# Substitutions in a minibinder against DNA recombination-mediator protein A

The target was DNA recombination-mediator protein A from Actinomycetes, possibly a single domain of it.

Target sequence: MPKSLTITGSRSTQHRELSEYRDLFAAYIGPFAVPDSHFYLGGASGIDSLALLWLSDNTSARLTVVVPATLADQPADARHAVATVRDSGRLDDLVELKGEARTTGYHARNRWMVDRSEFIIGFPLATDLSSGTAYTLDYAATHGKPRLIVPI

Starting binder sequence: MNWEEVKKKVKEKGKELSEEELKEYIKEISKDLLKDVNGPIIKPVDYVDKNGKRKVISIVLAKAKKKEDGTYDGEAEVFIYIEDLD

Folding the sequences together gives this model.
């Protein structure tokens, strides 16, 4: 079993019902989410937040959220998701890298997570191959990290 | 090959091969299992290595199917993880 995993994905999730994301996470994240597994998630909107909430509610996996600068710099919905998981006692760690809250910092955050992971699960928007998700998946491939890619 | 045949080979070859050789062998023979997979499947098999140590091999069949609207066959691969059982 891979012990450490990065979840990455699109910030755009409004084109599907929430139940569809729950089904996707059960099918594609669930098989990896054993009790001693460790998931790294970004503190962004969209997949980052939805997967964090799903993992918190449905698994006993260890959960680490990583943000490029501080949590306060993240969008309100992302901050709310992190607060929800933290208030329930399910957030194991919050890593604030104290970098820039723009492209360079987001790339550094993504590399930080992938470097600490044995497996990567990505949910890219099928129509956008130039996103931060694409960057993370390319970085993983370049560094020999196994990837499961589930377009949304 | 089918799952029962793969499991049998793990137990037989696990006593003969190094860990790296076993990973390569099991990865190769497990590729036929990808044909029937829809989404990730993880199959653990207990075995005893050539030093008599108890191990578990996890055969990860990682596949997402391409569909009309958002699922496609990405990098469908077999990944092998070996851990001490105790």
């Amino acid at each position: 079993m891979p012990k450490s995993l990065t979840i990455t994905g699109s910030r755009s999730t409004q084109h599907r019902e929430l139940s569809e994301y729950r089904d996707l996470f059960a099918a594609y994240i669930g098989p990896f989410a054993v009790p001693d597994s460790h998931f790294y998630l970004g503190g962004a909107s969209g997949i980052d937040s939805l997967a964090l909430l799903w993992l918190s509610d449905n698994t006993s996996a260890r959960l680490t959220v990583v943000v490029p600068a501080t949590l306060a710099d993240q969008p309100a919905d992302a901050r709310h998701a992190v607060a929800t998981v933290r208030d329930s006692g399910r957030l194991d760690d919050l890593v604030e890298l104290k970098g820039e809250a723009r492209t360079t910092g987001y790339h550094a955050r993504n590399r930080w997570m992938v470097d600490r992971s044995e497996f990567i699960i990505g949910f890219p928007l099928a129509t956008d191959l130039s996103s931060g998700t694409a960057y993370t998946l390319d970085y993983a491939a370049t560094h020999g990290k196994p990837r499961l890619i589930v377009p949304i | 090959m089918n799952w029962e045949e793969v499991k049998k080979k793990v137990k037989e070859k696990g006593k003969e091969l190094s860990e790296e050789e076993l990973k390569e062998y099991i990865k190769e023979i497990s590729k036929d299992l990808l044909k029937d997979v829809n989404g990730p499947i993880i199959k653990p098999v207990d075995y005893v290595d050539k030093n008599g140590k108890r191990k578990v091999i996890s055969i990860v069949l990682a596949k997402a199917k391409k569909k009309e609207d958002g699922t496609y066959d990405g990098e469908a691969e077999v990944f092998i993880y070996i851990e001490d059982l105790d």

All binding outcomes here were computed from predicted structures, and nothing was measured.

## The strands facing the target's N-terminus

The first variant had methionine in place of the binder's Tyr81, a third-strand residue that lay against target Met1 and Pro2. Predicted affinity fell, and the starting design remained the baseline. The variant could not be placed reliably on the target, so no contacts explained the drop.

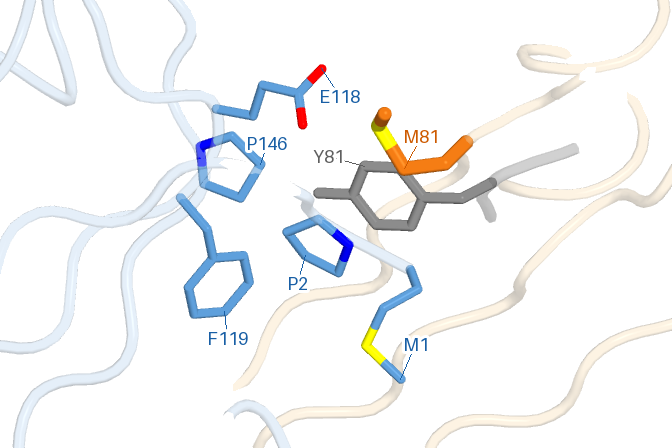
Methionine (orange) in place of Tyr81 (gray), with target Met1, Pro2, Glu118, Phe119 and Pro146 in blue. Throughout, dashed lines are the polar contacts of just the one model drawn; the discussion ignores those that don't recur across predictions.

Glutamine in place of Tyr81 put a polar amide at the same site. This was also computed to be unfavorable. Its binding position was again uncertain, though both results suggested that a flexible chain was a poor stand-in for the ring.

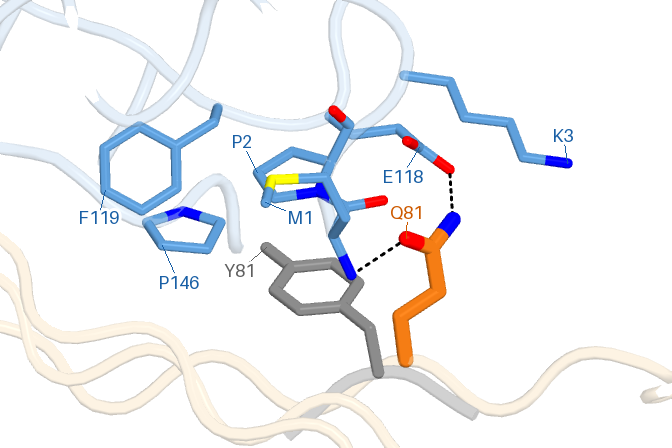
Glutamine in place of Tyr81, near target Met1, Pro2, Lys3 and Glu118.

Next came isoleucine in place of Val60, asparagine in place of Lys63 and phenylalanine in place of Tyr81. On the second strand, Val60 had touched target Phe32, while Lys63 had grazed target Tyr28 and Leu148. Computed binding went up, and this became the baseline. Ile60 stayed on Phe32, Asn63 found no lasting partner, and Phe81 added target Phe119. The backbone of binder Asn38 also gained a hydrogen bond to Tyr28. No single substitution could be credited.

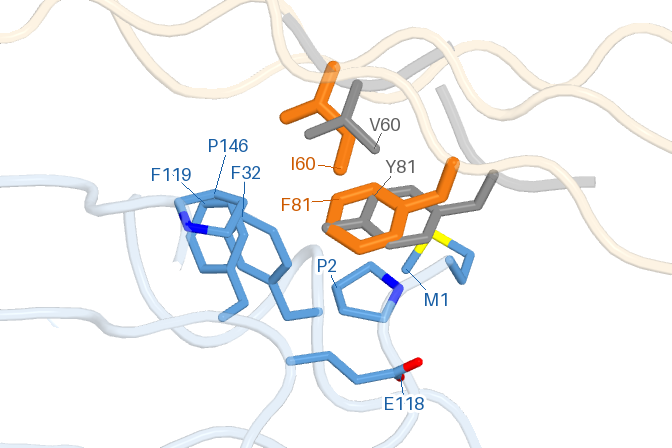
Phenylalanine in place of Tyr81 and isoleucine in place of Val60, with target Met1, Pro2, Phe32 and Phe119.

Tyrosine in place of Phe81 returned a hydroxyl to the ring that touched target Met1, Pro2 and Phe119. Predicted affinity rose sharply, and the substitution was kept. Tyr81 held those contacts and hydrogen-bonded to the backbone of target Glu118, a likely source of the gain. Farther away, binder Ala64 met target Val150, and binder Thr71 met target Ile152.

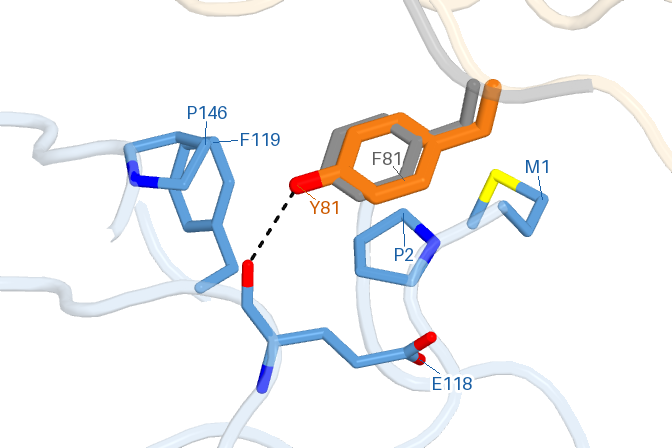
Tyrosine in place of Phe81, among target Met1, Pro2, Glu118 and Phe119.

## Around target Tyr28 and Val150

Isoleucine in place of Ala64 enlarged a loop residue resting on target Tyr28 and Val150. It was predicted to be very damaging. Ile64 lay against target Leu148 and Ile149 instead, and binder Asn38 and Thr71 lost their contacts. The branched side chain probably did not fit where alanine had sat.

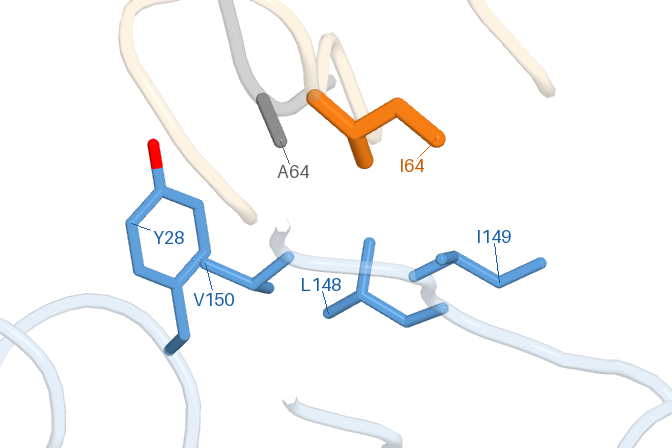
Isoleucine in place of Ala64, with target Tyr28, Leu148, Ile149 and Val150.

On the first strand, valine went in place of Pro40, which had touched target Ala27, Tyr28, Phe32 and Leu148. The substitution was computed to be favorable and joined the baseline. Val40 nestled against target Tyr28, Pro31 and Phe32 and made a backbone-to-backbone hydrogen bond with Ala27. Proline lacks the amide hydrogen needed to donate such a bond, which plausibly explained the gain. Binder Asn63 took over from Asn38 in bonding to Tyr28, while binder Ala62 and Phe79 reached target Leu148 and Arg147, respectively.

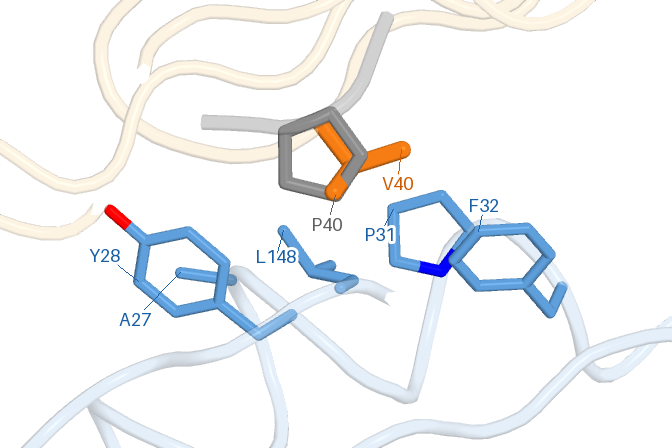
Valine in place of Pro40, beside target Ala27, Tyr28, Pro31 and Phe32.

Proline in place of Gly39 altered the adjoining loop, where glycine had only brushed target Ala27 and Tyr28. Computed binding went down steeply. Pro39 pressed on both residues, but the bond from binder Val40 to Ala27 disappeared, along with contacts to target Val150 and Ile152. The rigid ring may have pulled the neighbouring backbone out of bonding position.

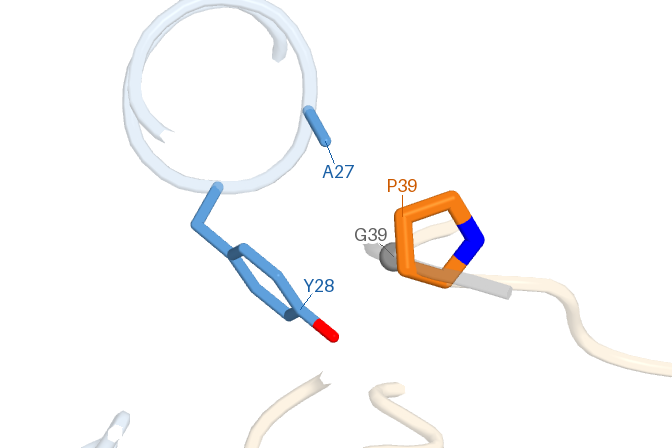
Proline in place of Gly39, with target Ala27 and Tyr28.

Serine in place of Gly74 added a small side chain to a loop position that skimmed target Ile149 and Pro151. This was expected to hurt binding. Ser74 touched target Val150, which binder Tyr72 no longer reached. Binder Gly70 also lost its backbone hydrogen bond to target Arg16, and Thr71 left target Ile152, suggesting a rearranged loop.

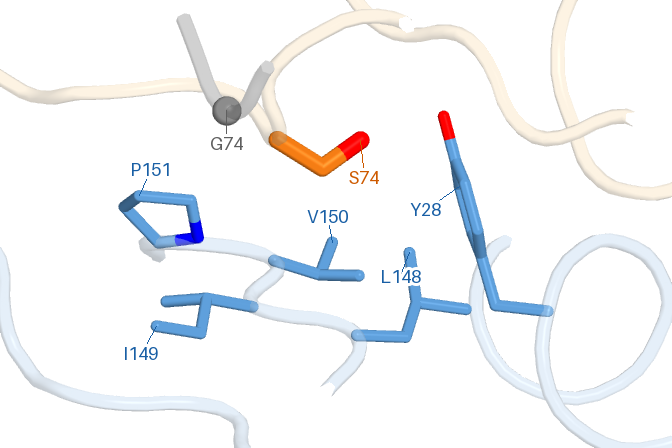
Serine in place of Gly74, near target Tyr28, Ile149, Val150 and Pro151.

With proline in place of the same Gly74, predicted affinity fell as well. Pro74 also met target Val150, while binder Ala64, Gly70 and Thr71 shed contacts. Two such different replacements faring alike suggested that the loop relied on glycine's small size or backbone freedom.

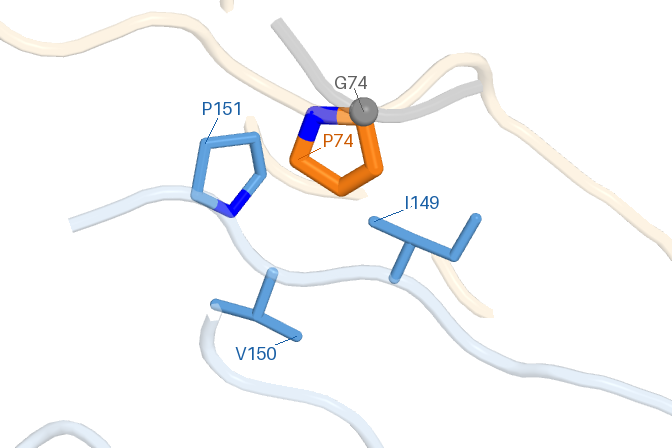
Proline in place of Gly74, with target Ile149, Val150 and Pro151.

Another variant combined valine in place of Ala62, serine in place of Asn63 and proline in place of Tyr72. Ala62 had touched target Leu148, and the Asn63 backbone had bonded to target Tyr28. In the loop, Tyr72 had covered target Leu24, Tyr28 and Val150 and shared a backbone hydrogen bond with target Pro151. The set was computed to be highly unfavorable. Val62 kept its partner, but Ser63 scarcely reached Tyr28, and Pro72 made no persistent contact. Proline may have distorted the loop, although its effect was not isolated.

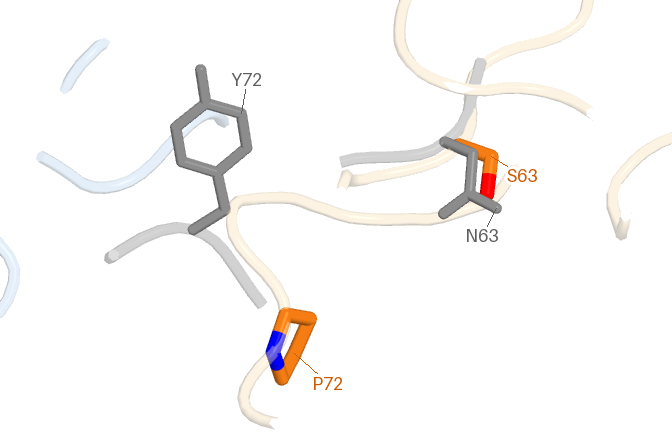
Proline in place of Tyr72 and serine in place of Asn63, with the baseline binder laid onto the variant's pose.

## The hydrophobic strand face and its neighbouring loop

Arginine in place of Ile60, serine in place of Ala64 and leucine in place of Phe79 were tried together. Ile60 had contacted target Pro2 and Phe32, Ala64 had contacted target Tyr28 and Val150, and third-strand Phe79 had spanned target Phe119, Pro146 and Arg147. Predicted affinity fell a long way. No dependable bound arrangement emerged, so the cause stayed open, though burying arginine's charge among nonpolar residues was one candidate.

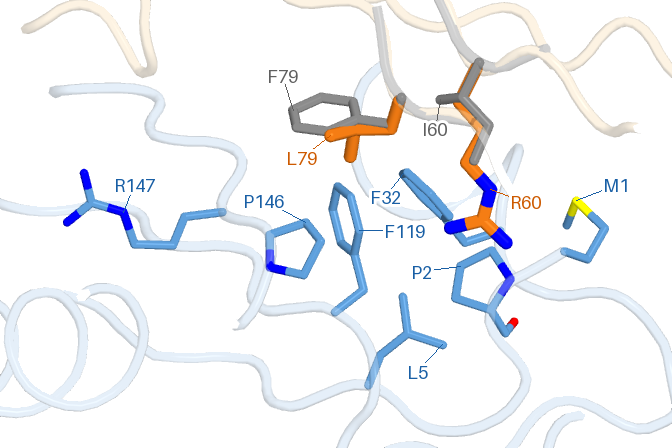
Leucine in place of Phe79 and arginine in place of Ile60, laid onto the baseline's pose near target Pro2, Phe32, Phe119 and Pro146.

Leucine in place of Tyr72 removed the ring that lay across target Leu24, Tyr28 and Val150. It was predicted to be advantageous and was carried forward. Leu72 touched only Tyr28, and the binder lost contacts with target Arg16, Val150, Pro151 and Ile152 as well. The contacts did not explain the gain, but it showed that these loop interactions were dispensable in the model.

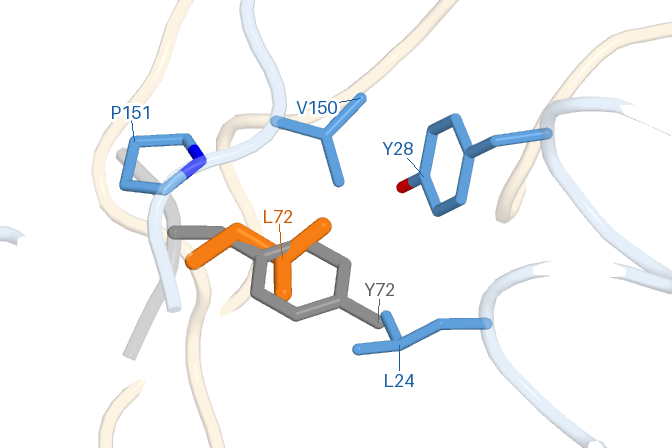
Leucine in place of Tyr72, with target Leu24, Tyr28, Val150 and Pro151.

Tryptophan in place of Ile60 brought a double ring to the position touching target Pro2 and Phe32. This was expected to hurt binding badly. The modelled complex was too uncertain to interpret, but the site may have lacked room for so much bulk.

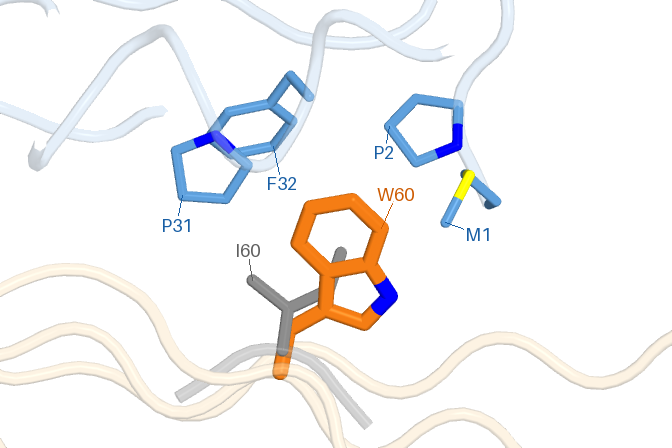
Tryptophan in place of Ile60, near target Met1, Pro2, Pro31 and Phe32.

Tryptophan in place of Phe79 widened the ring over target Phe119, Pro146 and Arg147. It was predicted to be tolerated, with binding about level, and the baseline kept phenylalanine. Trp79 added target Leu148, but binder Ser58 lost its hydrogen bond to target Met1, and binder Tyr81 let go of target Glu118 and Phe119. The gain and losses may have cancelled.

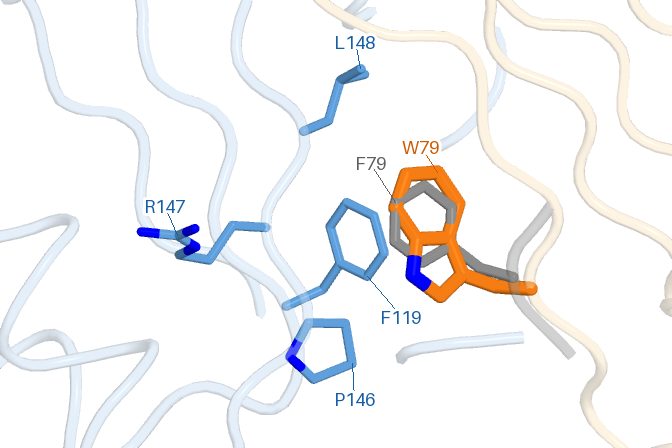
Tryptophan in place of Phe79, with target Phe119, Pro146, Arg147 and Leu148.

## Binder Tyr81 and the loops

One combination had methionine in place of Leu72, isoleucine in place of Gly74 and methionine in place of Tyr81. Leu72 had rested on target Tyr28, Gly74 had grazed target Ile149 and Pro151, and Tyr81 had engaged target Met1, Pro2, Glu118 and Phe119. Computed binding went down. Met72 had no stable partner, Ile74 met target Tyr28 and Val150, and Met81 touched Pro2 and Glu118 without the hydrogen bond. Earlier variants suggested that losing either the glycine or the tyrosine could have contributed.

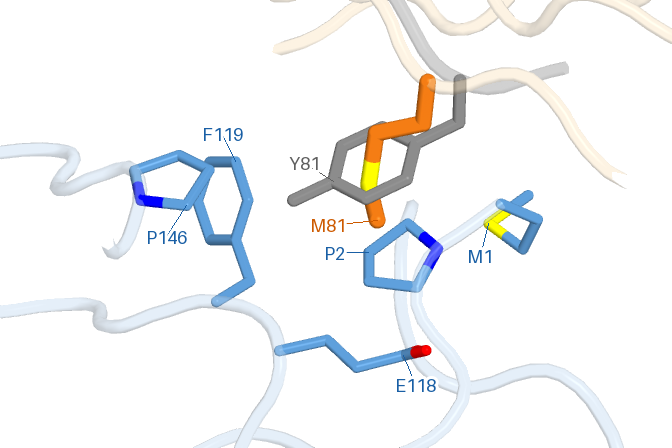
Methionine in place of Tyr81, beside target Met1, Pro2, Glu118 and Phe119.

Lysine in place of Arg54 was combined with phenylalanine in place of both Leu72 and Tyr81. Second-strand Arg54 had made no consistent target contact, while the other two had the partners just described. Predicted affinity was essentially unchanged, and the baseline stood. Lys54 stayed unengaged, and Phe72 covered target Leu24, Tyr28 and Val150. Phe81 added target Pro146 but could not hydrogen-bond to target Glu118 as tyrosine had. The extra packing possibly offset the missing hydroxyl.

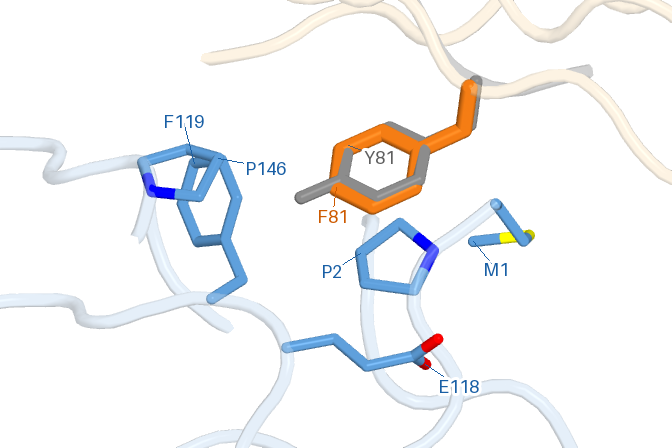
Phenylalanine in place of Tyr81, with target Met1, Pro2, Glu118, Phe119 and Pro146.

Asparagine in place of Gly39 came with valine in place of Ile42 and isoleucine in place of Tyr81. Gly39 had brushed target Ala27 and Tyr28, first-strand Ile42 had sat on target Pro31 and Phe32, and Tyr81 had its same four partners. The combination was predicted to be severely damaging. Asn39 hydrogen-bonded to Tyr28, Val42 touched target Met1 and Phe32, and Ile81 retained only target Pro2. Binder Val40 lost its bond to Ala27, and binder Glu83 came near the similarly charged target Glu118. The lost bonds, reduced packing and repulsion could each have played a part.

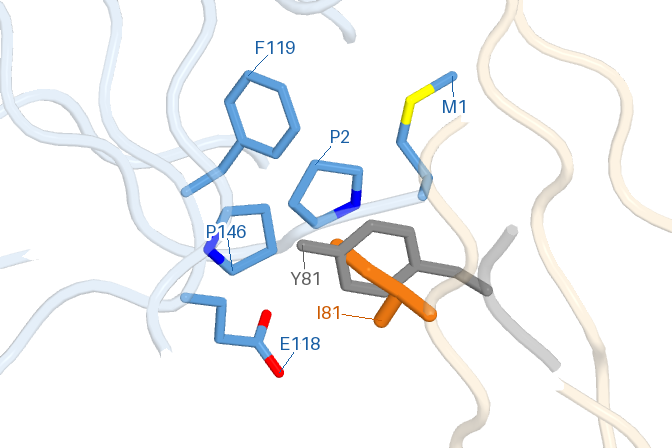
Isoleucine in place of Tyr81, near target Met1, Pro2, Glu118 and Phe119.

## The whole interface

The best design had valine in place of Pro40, isoleucine in place of Val60, asparagine in place of Lys63 and leucine in place of Tyr72. Its predicted binding was far better than that of the starting design, and its interface was modelled with confidence.

Final binder sequence: MNWEEVKKKVKEKGKELSEEELKEYIKEISKDLLKDVNGVIIKPVDYVDKNGKRKVISIILANAKKKEDGTLDGEAEVFIYIEDLD

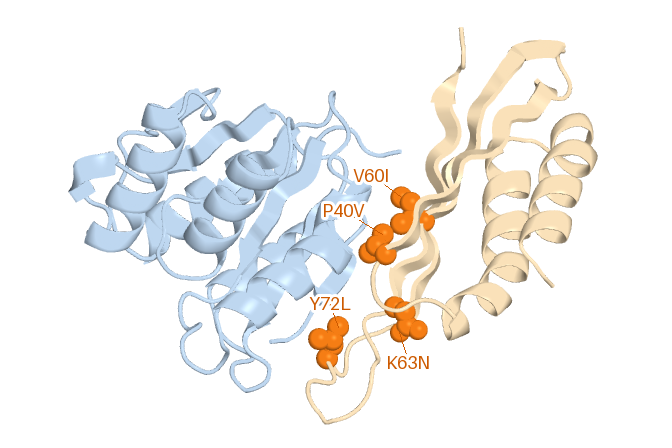
The final complex, with the target pale blue, the binder pale orange and side chains that differ from the start as orange spheres.

The predictions favored a largely hydrophobic strand face, secured by hydrogen bonds to the target's backbone. Binder Val40, Ile42 and Ile60 supplied medium-sized aliphatic side chains around target Phe32, and position 40 benefited from a backbone able to bond with target Ala27. Binder position 79 accepted phenylalanine or tryptophan over target Phe119 and Pro146. At position 81, tyrosine was preferred, pairing ring packing with a bond to target Glu118. Binder Ser58 and Glu83 bonded to the backbone of target Met1, though neither was varied.

Around target Tyr28, the favored binder had a backbone hydrogen bond from Asn63, a small alanine at 64, leucine rather than tyrosine at 72, and glycines at 39 and 74. The predictions argued against proline in place of those glycines, great bulk at 60, a large side chain at 64 and non-aromatic residues at 81. Charge at 60 and proline at 72 were also suspect, although each was tried only alongside other substitutions.